Researcher: The target is a response regulatory domain-containing protein from Actinomycetota.

Target sequence: MARILIADDSETITTLLATALQSSGYEVEVATDGNQAYQMGLESEHDLAILDQLMPGLLGLEVIDRWREAGIETPVIILTGVDDERTAVESLDRGAVDFVRKPFRLPELMARIRQRI

Starting minibinder: MKLTREEFIRLAMRPFKSYKEKVEEILKEEDKSDEEKIKELKTARNKFIDDLMTLIWFYEEQQKQ

Predicted structure:
Amino acid sequence: MARILIADDSETITTLLATALQSSGYEVEVATDGNQAYQMGLESEHDLAILDQLMPGLLGLEVIDRWREAGIETPVIILTGVDDERTAVESLDRGAVDFVRKPFRLPELMARIRQRI
Amino acid sequence: MKLTREEFIRLAMRPFKSYKEKVEEILKEEDKSDEEKIKELKTARNKFIDDLMTLIWFYEEQQKQ
């Protein structure tokens, strides 16, 4: 049973993702800011994390940096905004396994998740 | 997965509430230049649009089923 961490301060995004992932048989944990996401990744193992870049506290890429410094190698998909092309390219250089732009279509994101687990 | 009409309305209103709160926070900040605030307002606008549009696209996909 794959466990997925979702981090996004948007209830709309987290509700959509958690519902879809749970319906597909994944266990889901939700963080609403970057500091919470960082702590959750230290406290338990996840097979994949989906991190929004723009969150209160630590940015998504900063969560990755902190995890790698702590020896946590959880694969990460970064969610990026339309005006954040630099983040999209940079995320792969800083250790994300993929990135997905917002707005996104849920079936496409689900396919990328299946490929990374 | 299907959202009821009530759930869709509730989720659609969240980005509006978050955007309003973020704009108020940015405009009340006393330690930032006007240039920094303008950049932050544009970022907040884009996040609002992106989150709302993701929900709208999901709702469209749901209607095809």

Modeller: All structures and binding effects here are computed, not measured, and may be mistaken.

Researcher: What happens with D to W at position 50 and D to N at position 51 in the binder's second helix?

Modeller: The variant ranks about level, so the starting design stays. W50 spreads across the target's G81 to D83 loop but loses a hydrogen bond to V82's backbone. N51 swaps a salt bridge with target K102 for a hydrogen bond and removes a negative charge near target D8. Gains and losses may cancel.

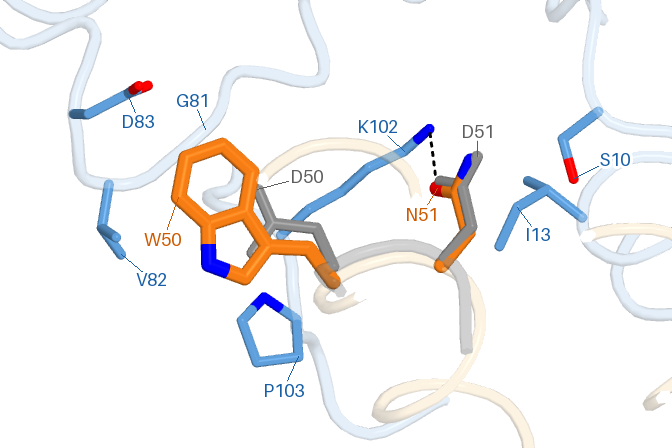
Substitutions at binder positions 50 and 51 near target S10, V82 and K102, with old side chains gray, new ones orange and target residues blue. The close-ups each come from a single predicted structure, whose polar contacts are dashed; the discussion ignores those that don't recur across predictions.

Researcher: And L to T at position 11, in the first helix, with D to Y at position 50?

Modeller: That pair comes out far behind in the prediction. T11 keeps a backbone hydrogen bond to target T12 but loses leucine's packing against T12 and T15. Y50 covers the same loop as tryptophan did, which makes position 11 the likelier culprit.

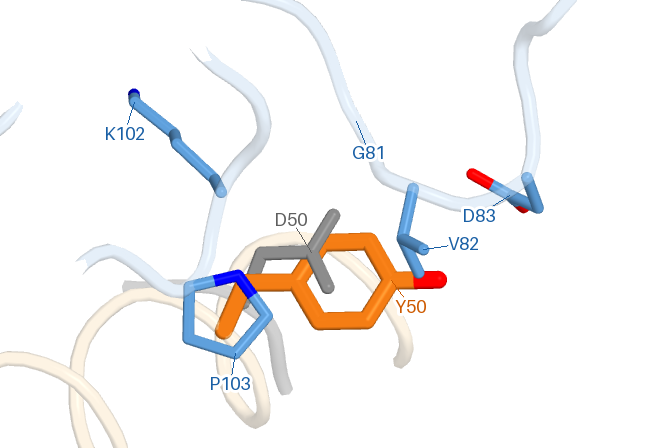
D to Y at position 50, beside target V82, D83 and K102.

Researcher: What about R to Q at position 14 and N to P at position 46?

Modeller: The ranking hardly moves, and neither is kept. Q14 gives up the salt bridge to target E11, and P46 the hydrogen bond to target D83, suggesting both links are dispensable.

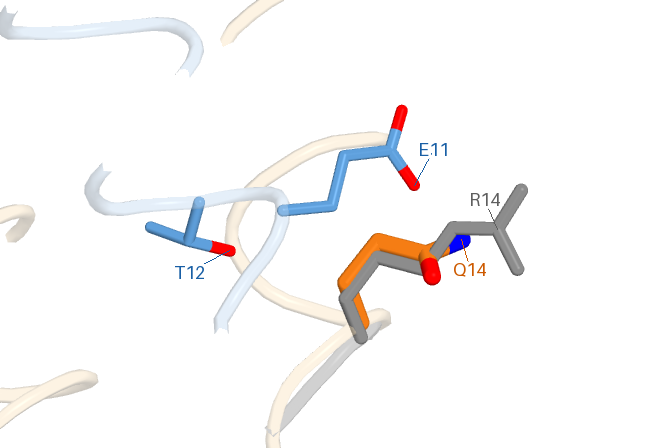
R to Q at position 14, beside target E11 and T12.

Researcher: P to V at position 15, with L to I at position 55?

Modeller: Together they are predicted to diminish binding sharply. V15 touches target T12 as proline did, but I55 no longer reaches target L16. Isoleucine's earlier branching may fit poorly, though replacing proline could also reshape the first helix.

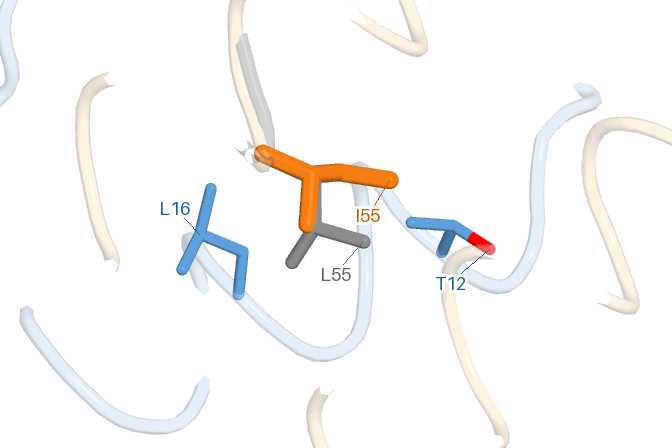
L to I at position 55, beside target T12 and L16.

Researcher: L to S at position 11, with D to S at position 50?

Modeller: This ranks far worse, and the binder's placement is too uncertain to read contacts. Serine is probably too small to replace leucine against target T12 and T15, and the acid facing target K102 is gone too.

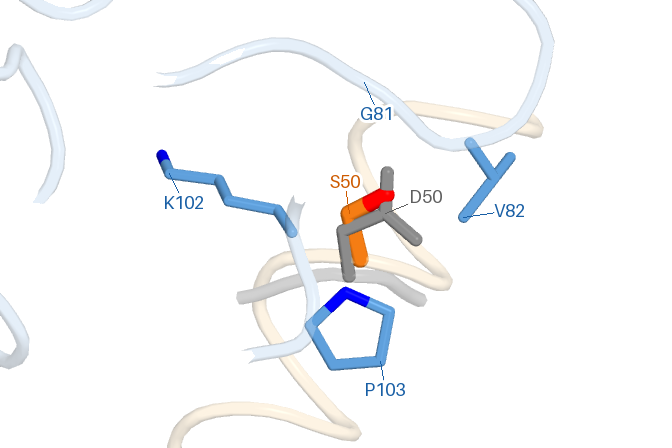
D to S at position 50, with target V82, K102 and P103.

Researcher: D to N at position 51, this time with W to Y at position 57?

Modeller: This comes out ahead in the prediction and becomes the best design so far. Y57 keeps tryptophan's contacts with target P103, F104 and R105. N51 hydrogen-bonds to target K102, while binder K47 leaves target D8 and D52 for the backbone of target L54. A neutral amide may suit this acidic neighbourhood, but N51 also appeared in a level variant, so the credit is uncertain.

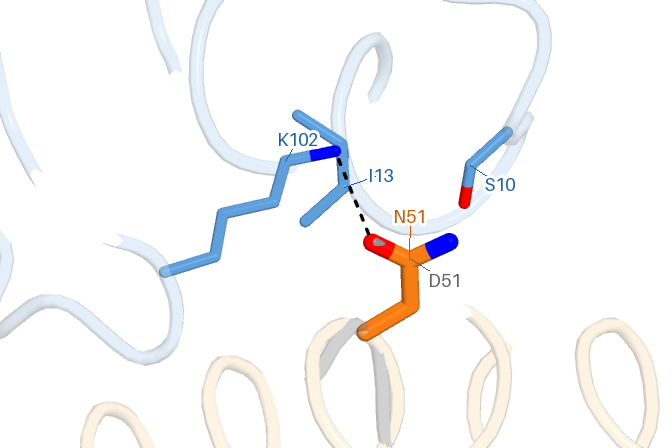
D to N at position 51, among target S10, I13 and K102.

Researcher: From there, T to F at position 54?

Modeller: It ranks worse. Threonine nestles against target I13, P103 and F104 and hydrogen-bonds to F104's backbone. Phenylalanine reaches target L16 but cannot form that bond, and binder D50 and N51 lose their hydrogen bonds too, suggesting that the ring crowds the site.

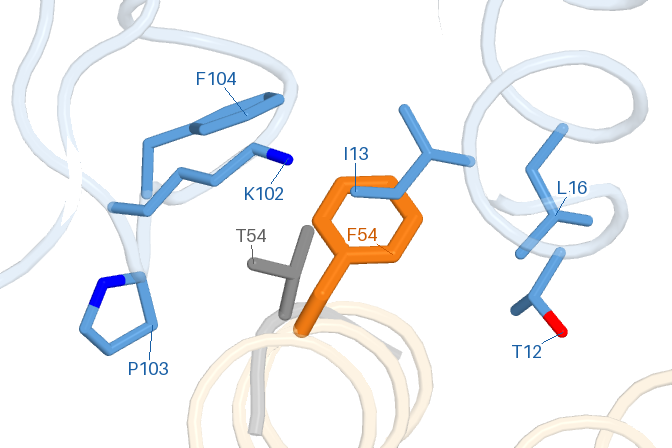
T to F at position 54, among target I13, L16, P103 and F104.

Researcher: E to D at position 61?

Modeller: Predicted binding is essentially unchanged, so E61 stays. The shorter acid loses touch with target P107 but still pairs with target R105, so length seems unimportant.

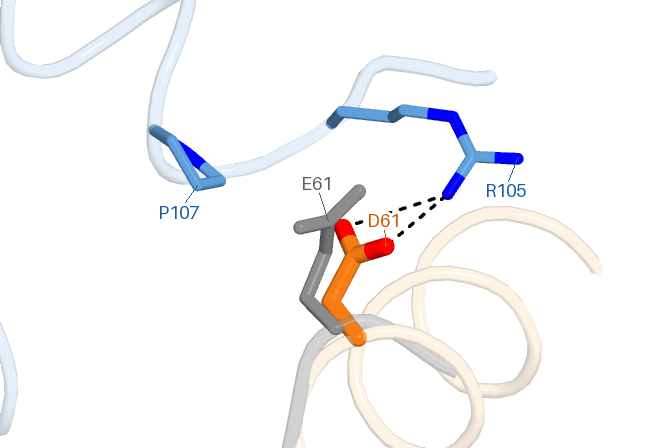
E to D at position 61, near target R105 and P107.

Researcher: M to S at position 1, with E to W at position 60?

Modeller: These are predicted to diminish binding. The terminal methionine rests against target T19 and A20, whereas serine only grazes that helix. W60 forfeits a salt bridge to target R105 and finds no lasting partner. Either loss could matter.

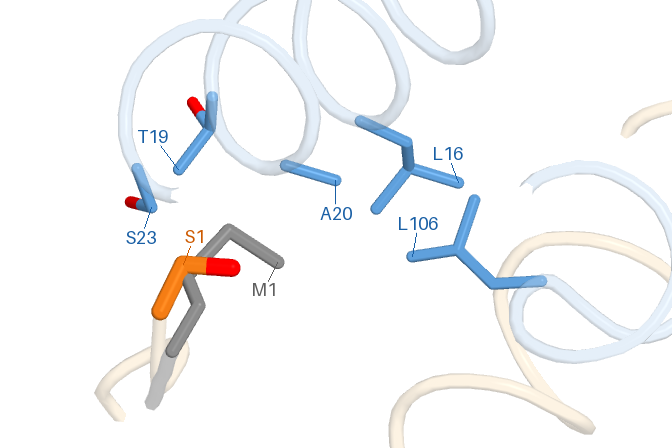
M to S at position 1, near target T19, A20 and S23.

Researcher: K to A at position 47, with L to K at position 55?

Modeller: The variant falls far behind in the prediction, with no reliable binding arrangement. Alanine cannot replace lysine's salt bridge to target D9, and K55 would bring a charge where leucine lay against target T12 and L16. Both are plausible costs.

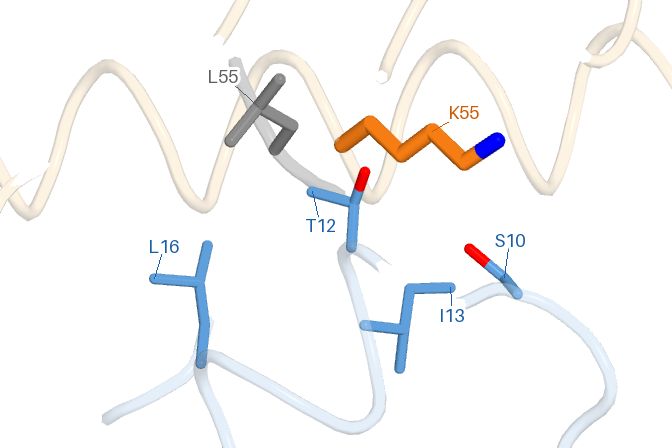
L to K at position 55, with target T12, I13 and L16.

Researcher: R to D at position 14?

Modeller: That is predicted to boost binding, giving a new best design so far. Arginine's salt bridge to target E11 gives way to hydrogen bonds with the backbone of target E11 and T12, and with T12's side chain. Aspartate probably caps the exposed backbone amides at the start of this target helix, outweighing repulsion from E11.

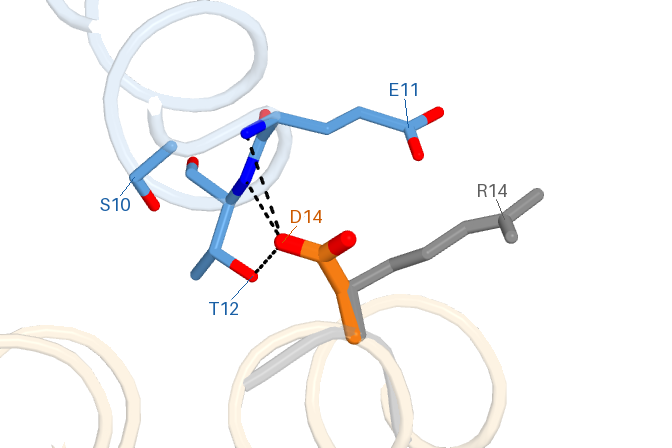
R to D at position 14, beside target S10, E11 and T12.

Researcher: K to R at position 2, with Y to I at position 57?

Modeller: The pair ranks better, and both carry forward. Neither residue at position 2 holds onto the target. I57 keeps target P103 but drops F104 and R105, and binder E60 loses its salt bridge to R105. The contacts don't explain the gain.

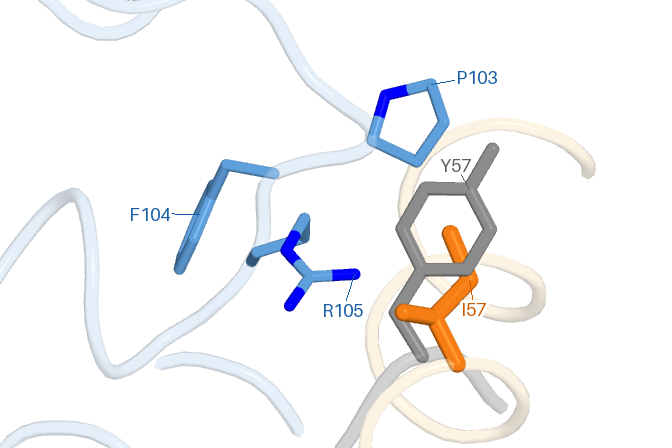
Y to I at position 57, beside target P103, F104 and R105.

Researcher: M to K at position 53, with Q to L at position 63?

Modeller: This comes out behind in the prediction. K53 still touches target P103, while position 63 stays off the interface. Binder T54 loses its hydrogen bond to target F104, and binder K64 sits near the like-charged target R105. Added positive charge may be unwelcome here.

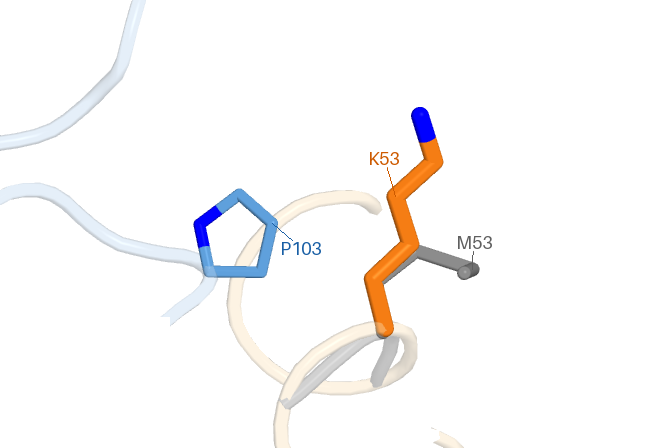
M to K at position 53, beside target P103.

Researcher: L to G at position 11?

Modeller: Alone, it ranks far worse. The backbone hydrogen bond to target T12 survives, but packing against T12 and T15 disappears, as does binder R10's salt bridge to target E11. Together with the threonine and serine variants, this suggests leucine's nonpolar bulk anchors the first helix.

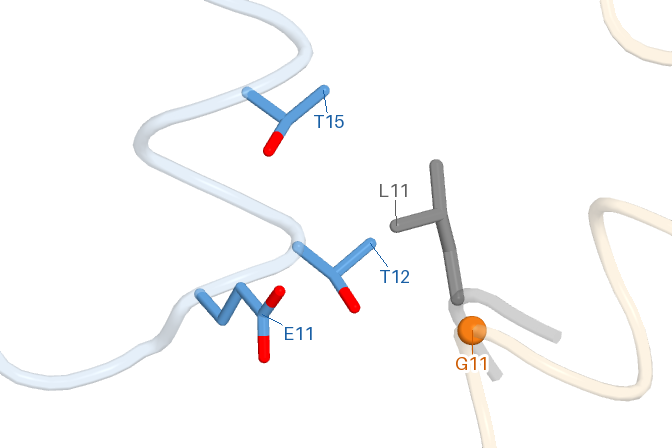
L to G at position 11, beside target E11, T12 and T15.

Researcher: M to L at position 1?

Modeller: The prediction is about even, so methionine stays. Leucine covers the same target residues, L16 and T19, and either nonpolar side chain seems adequate.

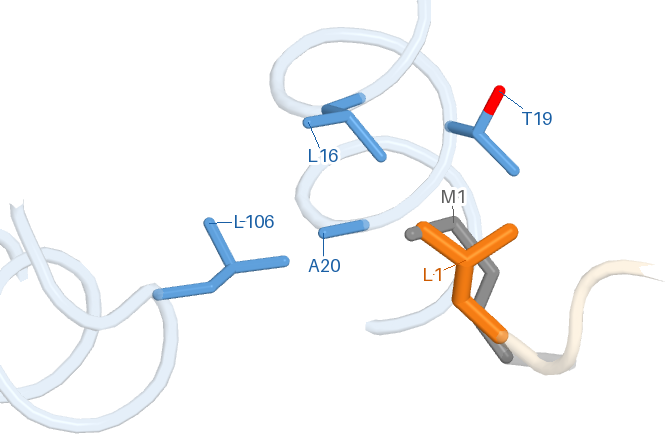
M to L at position 1, near target L16 and T19.

Researcher: N to H at position 46, with F to M at position 58?

Modeller: The variant ranks worse. H46 retains the hydrogen bond to target D83, and M58 still meets target L16 and L106. The contacts give no clear cause, though a flexible chain may fill that hydrophobic patch less well than a ring.

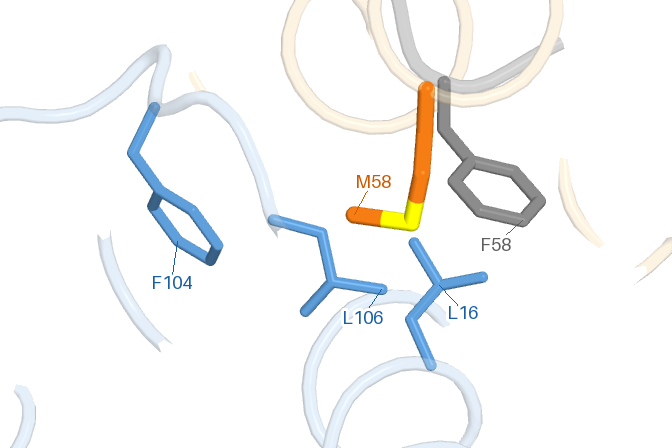
F to M at position 58, among target L16, F104 and L106.

Researcher: E to D at position 61, now with K to L at position 64?

Modeller: It ranks about the same and is not kept. D61 again preserves the salt bridge to target R105, and neither residue at position 64 makes steady contact.

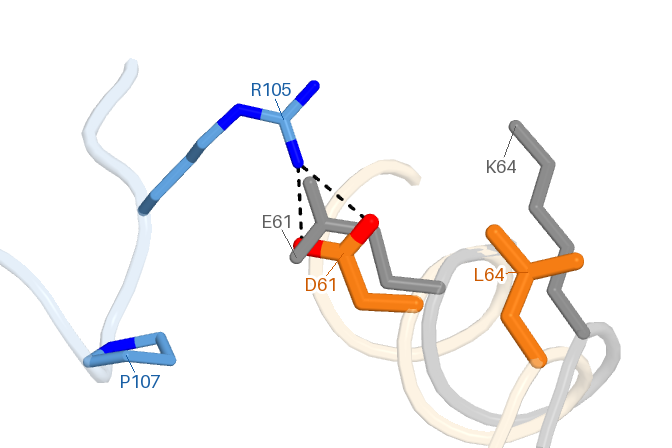
E to D at position 61 and K to L at position 64, with target R105 and P107.

Researcher: Which design is best overall?

Modeller: The one carrying R2, D14, N51 and I57, which ranks far better than the start and has a confidently predicted interface.

Final sequence: MRLTREEFIRLAMDPFKSYKEKVEEILKEEDKSDEEKIKELKTARNKFIDNLMTLIIFYEEQQKQ

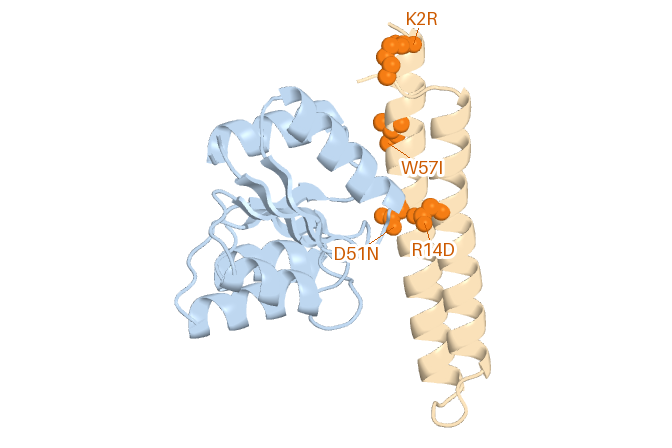
The final complex, with the target pale blue, the binder pale orange and side chains that differ from the start as orange spheres.

Researcher: What does this target want from a binder?

Modeller: The predictions favor nonpolar cover along the target helix from T12 to T19, supplied by binder L11, L55 and M1 or L1, with F58 spanning target L16 and L106. They favor aspartate at binder position 14 to hydrogen-bond to that helix's start, and a compact threonine at 54 against target F104. Those two positions and L11 have support from single substitutions.

Paired substitutions more tentatively favor binder K47 by target D9, neutral N51 by target K102, and M53 and I57 over target P103. Either acid at binder position 61 serves target R105. The predictions argue against small residues at binder position 11 and a bulky ring at 54, and less certainly against lysine at 53 or 55 and isoleucine at 55.